# Minibinder substitutions against sulfopyruvate decarboxylase subunit beta

The target is sulfopyruvate decarboxylase subunit beta from a Deltaproteobacteria bacterium.

Target sequence: MTHFEAVQIIARQLTNQIVVSTVGNTNRELYSTKKHNLTLYGVQMSLVTPLALGLAKGIPSRKVIALDGDGSLLMGLGILTTVATNPADNLLIIVLDNGCYAACGWYPTAAGKGTDLAGIASSAGIPEVSTVENPDELSAVLEGYLKKKGPAFIRAKVESAPLREAFEPLPFDALDGTYRFRQALADEGLVEAWHDVTPVHYTFSK

Starting binder sequence: SLSSDEFYALYGIFLFKYPNVDDPEAIELFDAFEAAYEAGDEEAADEVAEEMEERYGVDMREIMSILLNH

Backbone model:
Amino acid sequence: MTHFEAVQIIARQLTNQIVVSTVGNTNRELYSTKKHNLTLYGVQMSLVTPLALGLAKGIPSRKVIALDGDGSLLMGLGILTTVATNPADNLLIIVLDNGCYAACGWYPTAAGKGTDLAGIASSAGIPEVSTVENPDELSAVLEGYLKKKGPAFIRAKVESAPLREAFEPLPFDALDGTYRFRQALADEGLVEAWHDVTPVHYTFSK
Amino acid sequence: SLSSDEFYALYGIFLFKYPNVDDPEAIELFDAFEAAYEAGDEEAADEVAEEMEERYGVDMREIMSILLNH
Repeated sequence: MTHFEAVQIIARQLTNQIVVSTVGNTNRELYSTKKHNLTLYGVQMSLVTPLALGLAKGIPSRKVIALDGDGSLLMGLGILTTVATNPADNLLIIVLDNGCYAACGWYPTAAGKGTDLAGIASSAGIPEVSTVENPDELSAVLEGYLKKKGPAFIRAKVESAPLREAFEPLPFDALDGTYRFRQALADEGLVEAWHDVTPVHYTFSK
Repeated sequence: SLSSDEFYALYGIFLFKYPNVDDPEAIELFDAFEAAYEAGDEEAADEVAEEMEERYGVDMREIMSILLNH
């Protein structure tokens, strides 16, 4: 399946889940498929899954999805052991494994050279782990994992092809995106609203 | 001691759970706490944690307990 097909399947199953999305093509594909207010877009490589774990722990009443890339996960692979030893019932990790650093010029990753990220996740102690290779498998496993106790991990094997589509840029920068996400959490009653009208200056680009 | 991944998870709890941390100085305090903790400087970490609680109502022990389930 293509990377875009995988993202479309994921986006179309979203209702009230919190999503933390990696940088690159994933953001544009996700936004073009569904305007999901509970999505934090454009999280830097290696930060996606750690941040999603924190959100899942801090907001236990909502399913939290880390939508990560194989390159991003490989840059902070120790997070799999942190998830296993600090489990969150509401965490689902989805890795779009195209074997390439799409955000960094299409260089092969260790996953593109044969490293099995799902095998590593299982060996690290994550209890629910699946590899999927086609749309029907992804759809069925995702539907199941959205309903069950996590932490759970999906390796979605996708085509290692460069982005050829010209998606429009997201209509907000990282600061605006973070503020909109935080406000969406508050609108759902999940957290208190941020301290009154004070401008947000923080991003996950540290 | 905590790993870098654990501090990023704590940062997610800190930034999104607490209502008063939209101030740039709140992030500076979190970074100072991390630096003191990584250095093993318990007195400095405690001083920063007290300031975080006083100024922003952030309880760093609560945040760590939420992540680590201790």

All structures and outcomes here are computed, and statements about binding are predictions that no experiment has tested.

## The loop after helix 1 and the helical contacts

The first mutant carries V21F and scores far below the starting design. Binder V21 lies in the loop after helix 1, where it only grazes target W194 and Y202. With phenylalanine there, the complex can no longer be modelled with confidence. A large aromatic ring may not fit the space available or the shape of the loop. The starting design remains the best design so far.

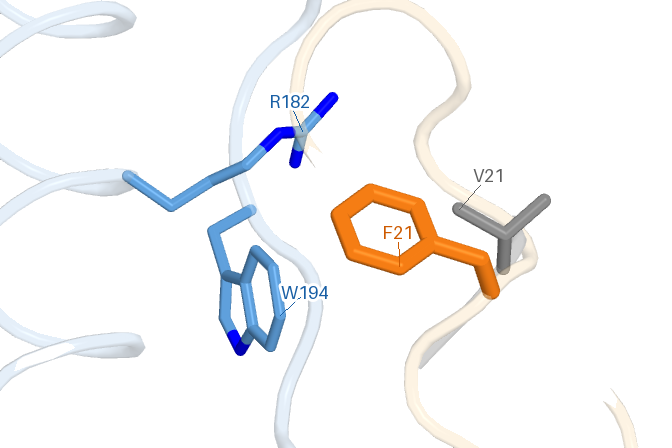
V21F near target R182 and W194, with the old side chain in gray, the new one in orange and target residues in blue. These views use one predicted model apiece and draw its polar contacts as dashes; the text counts only contacts that most of the models share.

Combining Y18E, V21F and I66L also ranks far worse and yields no reliable binding mode. In the starting design, the backbone of binder loop residue Y18 hydrogen-bonds to target R182, and binder I66 in helix 4 rests against target K57. V21F causes a large drop by itself, so this mutant says little about the other two substitutions. None is kept.

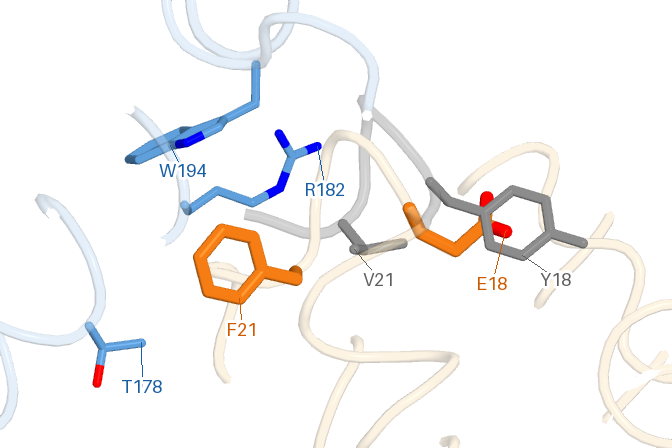
V21F and Y18E, shown with target T178, R182 and W194.

With Y8W, the ranking is essentially unchanged. Binder Y8, in helix 1, lies against target L47, and tryptophan does the same. Either aromatic ring can cover a leucine, and the larger one finds no additional partner, so tyrosine stays.

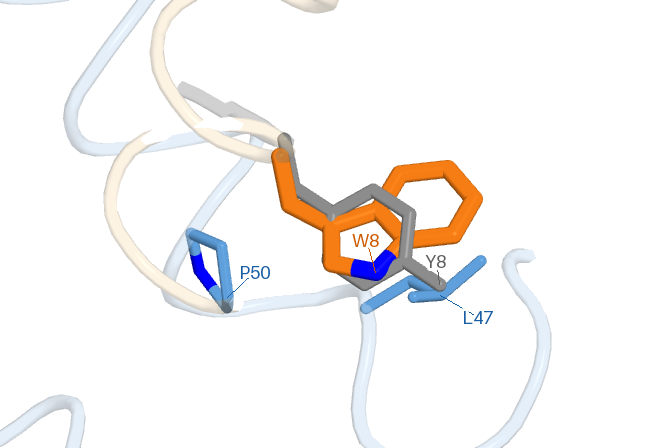
Y8W beside target L47 and P50.

The modelled interface deteriorates sharply with V21E. The binder valine's slight contact with target W194 and Y202 gives way to a complex with no well-defined arrangement. Glutamate and phenylalanine differ in chemistry but are both larger than valine, which suggests that this loop position has little room. The valine is retained.

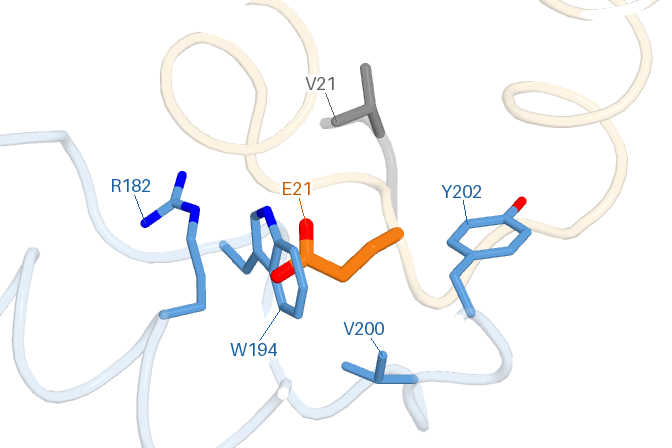
V21E, overlaid on the earlier design's pose, with target R182, W194, V200 and Y202.

A26G scores far below the best design so far and is dropped. Binder A26, in helix 2, has no consistent contact with the target, yet the glycine mutant cannot be placed with confidence. The contacts do not explain this. Glycine favors helices much less than alanine does, so it may loosen the structure that follows the binding loop.

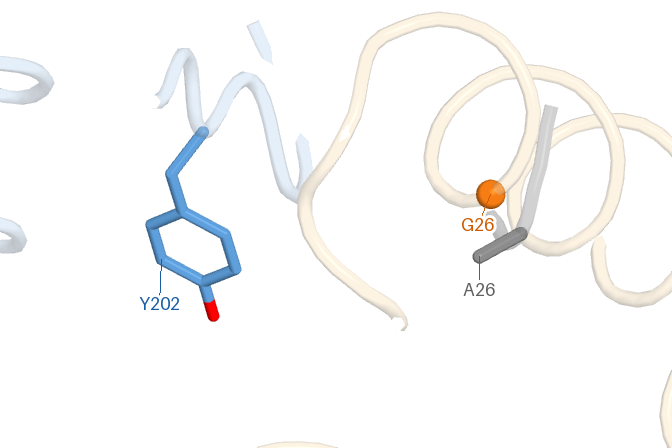
A26G, shown with target Y202.

L67Q likewise ranks far worse. Binder L67, in helix 4, presses its side chain against target L53 while its backbone hydrogen-bonds to target K57. With glutamine, the binder's position becomes uncertain. A polar amide is a poor partner for leucine, so the loss probably reflects a need for hydrophobic contact here, and L67 stays.

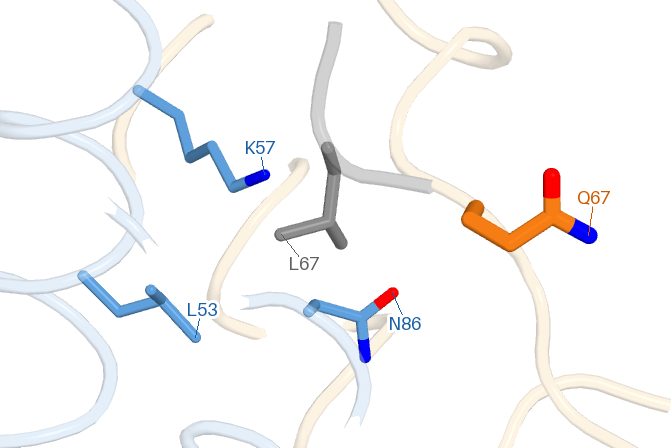
L67Q, overlaid on the earlier design's pose, with target L53, K57 and N86.

The Y18K mutant scores below the best design so far. Binder Y18 hydrogen-bonds to target R182 through its backbone, which lysine could in principle also do, but no dependable complex emerges. The ring may help hold the loop in shape, a role that a flexible, charged side chain would fill poorly. The substitution is not kept.

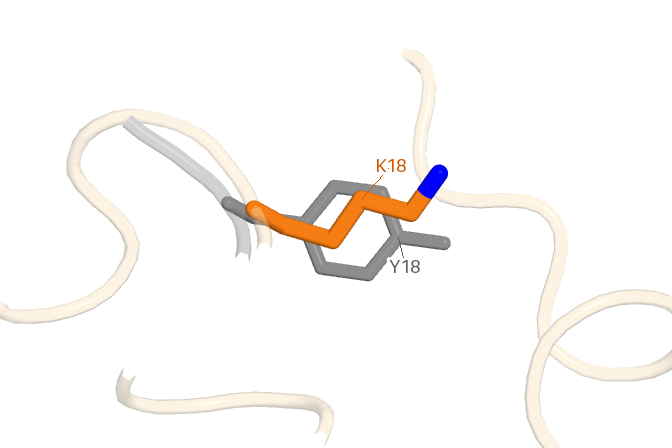
Y18K, with no target residue close enough to be drawn.

Introducing A9I makes the modelled interface deteriorate markedly. Binder A9, in helix 1, sits against target L53, and with isoleucine there is no credible model of the complex. Although both residues are hydrophobic, the bulkier, branched side chain may prevent the helix from approaching closely. Alanine is retained.

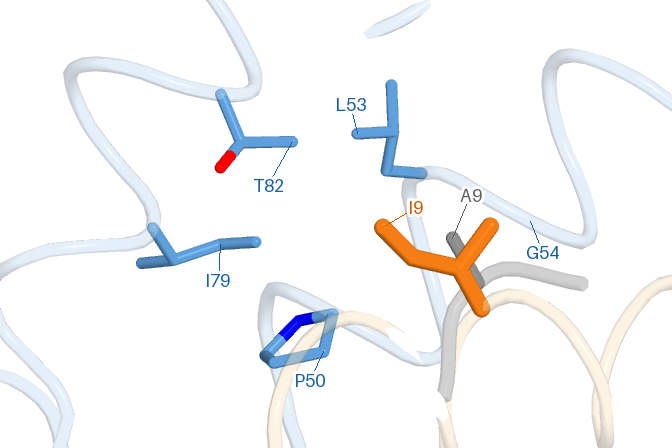
A9I among target P50, L53, G54, I79 and T82.

Y8T ranks better and becomes the best design so far. Whereas binder Y8 contacts target L47, threonine lies against L47, P50 and L51, a nonpolar stretch of a target helix. Since tryptophan brings no gain at this position, a compact side chain seems to let helix 1 settle more closely onto that surface. Subsequent mutants carry T8.

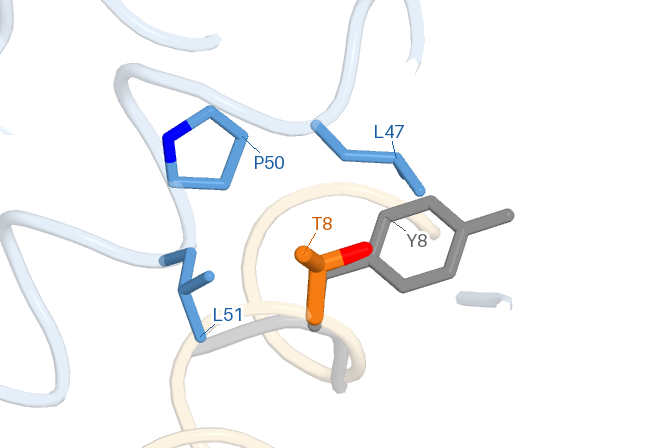
Y8T against target L47, P50 and L51.

When Y18K is added to the T8 design, it scores far below it. Here the backbone of binder Y18 hydrogen-bonds to both target R182 and W194, and the lysine mutant again lacks a reliable binding mode. Losses in both backgrounds support the inference that the tyrosine side chain helps position the loop. Y18 is kept.

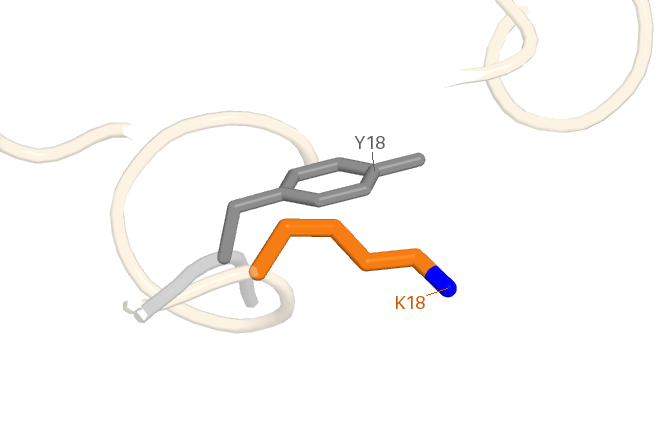
Y18K in the T8 design, with no target residue near enough to be drawn.

## The hydrophobic pocket and its surroundings

F16K ranks far worse than the best design so far. Binder F16, in helix 1, occupies a largely hydrophobic pocket formed by target L40, L55, T178, F181, R182, L185 and F204, and its backbone hydrogen-bonds to R182. The lysine mutant cannot be positioned reliably. Burying a positive charge among nonpolar groups and beside an arginine is likely to be costly, and the substitution is discarded.

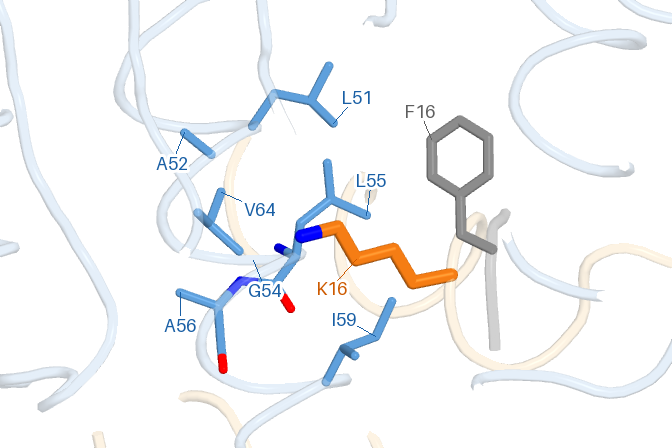
F16K, overlaid on the earlier design's pose, with target residues including L51, G54, L55 and I59.

D22L leaves the ranking about where it was. Binder D22, in the loop, contacts target W194 and V197, whereas leucine meets R182, W194 and V200. Elsewhere, binder A9 gains contact with target L53, but binder L15 loses its packing and backbone hydrogen bond to target W194, and binder Y18 loses its backbone bond to the same residue. These gains and losses appear to cancel, and the best design so far keeps D22.

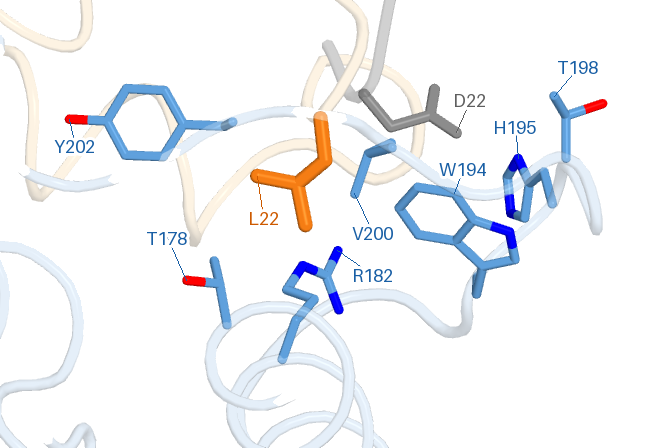
D22L with target residues including R182, W194 and V200.

The modelled interface improves with D5Q, which is carried forward. Binder D5, near the start of helix 1, contacts target I79 and hydrogen-bonds to its backbone. Glutamine shows no such bond in this model but spreads across target P50, G76 and I79, while neighboring binder E6 gains a hydrogen bond to target T82. A longer, uncharged side chain plausibly suits this mostly nonpolar patch better than a short carboxylate.

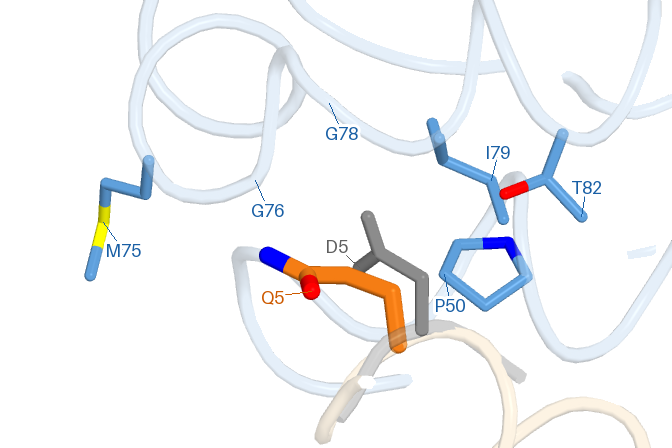
D5Q with target residues including P50, G76, I79 and T82.

The triple mutant L15W, D22H and I66W scores far below the best design so far. In binder helix 1, W15 keeps the leucine's contacts with target W194, Y202 and F204 and adds T178, but loses the backbone hydrogen bond to W194. Binder H22 rests on target W194 as the aspartate does. In helix 4, binder W66 only brushes target K57, against which isoleucine sits well. The larger rings may fit poorly, but the loss cannot be assigned to any one substitution, and all three are dropped.

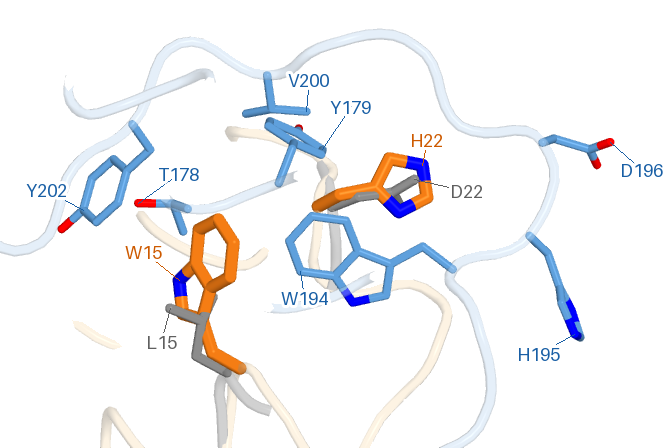
D22H and L15W with target residues including T178, W194 and Y202.

I13V also ranks far worse. Binder I13, in helix 1, lies over target G54, and valine keeps that contact, so the contacts alone do not account for so large a drop. Glycine leaves a hollow on a helix surface, which isoleucine, with its extra carbon, may fill more completely. I13 stays.

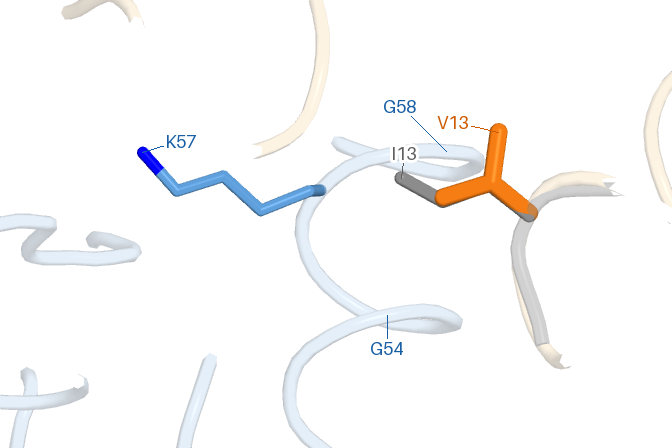
I13V facing target G54, K57 and G58.

Together, F16V, V21A and D22L score far above the best design so far and are all carried forward. The binder shifts on the target. Binder F16 had filled the pocket of target L40, L55, F181, R182, L185 and F204, whereas V16 meets G58, I59 and V191. Binder A21 gives up the valine's light touch on target W194. Binder residue 22 also leaves W194, and as leucine it lies against target T178, Y179 and R182, with a backbone hydrogen bond to Y179.

The shift extends along helix 1. Binder Q5 now hydrogen-bonds to the backbones of target G76 and I79, and binder I13 reaches target K57. In exchange, binder Y11 loses target F204, and binder L15 loses target Y202 and its backbone bond to W194. The smaller side chains at 16 and 21 may permit a new seating in which L22 finds a nonpolar surface. D22L alone was neutral in an earlier background and the other two are untested singly, so the gain belongs to the combination.

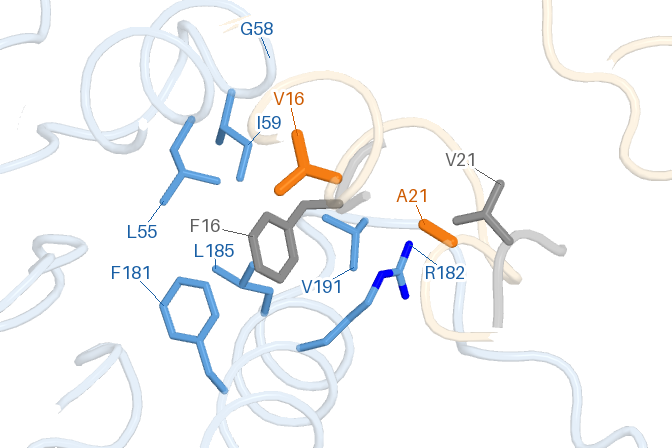
F16V and V21A with target residues including L55, G58, I59, R182 and V191.

## Helix 2 and the interface as a whole

Y37D scores about level with the best design so far and is not kept. Binder position 37, in helix 2, makes no lasting contact with the target as either tyrosine or aspartate. Binder P19 gains contact with target W194 and binder D23 gains a hydrogen bond to it, while binder E6 loses its packing and hydrogen bond with target T82. These indirect changes appear to balance.

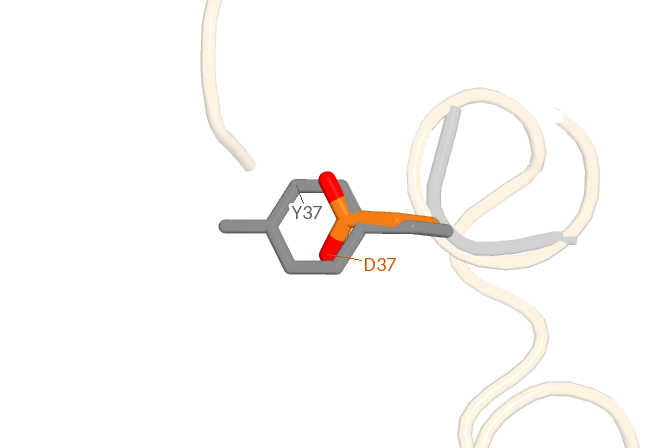
Y37D, with no target residue close enough to be drawn.

The best design overall carries D5Q, Y8T, F16V, V21A and D22L. It ranks far better than the starting design, and its interface is predicted with confidence.

Final binder sequence: SLSSQEFTALYGIFLVKYPNALDPEAIELFDAFEAAYEAGDEEAADEVAEEMEERYGVDMREIMSILLNH

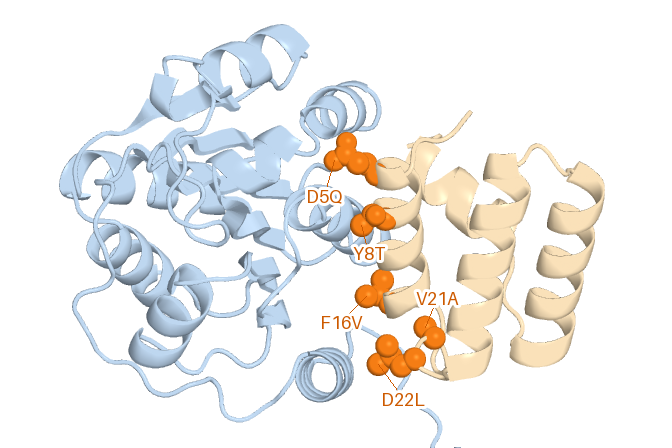
The whole final complex, with the target in pale blue, the binder in pale orange and the side chains that differ from the start as orange spheres.

## What the predictions favor

The predictions favor a binder whose helix 1 lies closely along the target helix spanning L47 to G58. That means a compact threonine at binder position 8 against target L47, P50 and L51, a small alanine at 9, and isoleucine at 13 over target G54 and K57. At binder position 5, uncharged glutamine suits target P50, G76 and I79, with binder E6 hydrogen-bonding to target T82. Binder helix 4 adds hydrophobic support, with I66 on target K57 and L67 on target L53.

At the other end of helix 1, the favored arrangement combines binder V16 against target G58, I59 and V191, a small A21, and L22 against target T178, Y179 and R182. The backbones of binder L15 and Y18 hydrogen-bond to target R182, and binder P19 rests on target E192.

The predictions disfavor lysine at binder positions 16 and 18, phenylalanine or glutamate at 21, isoleucine at 9, valine at 13, glycine at 26 and glutamine at 67. Overall, they reward close fit more than side-chain bulk, and suggest preserving the residues that may shape the binding loop even where those side chains make little contact with the target.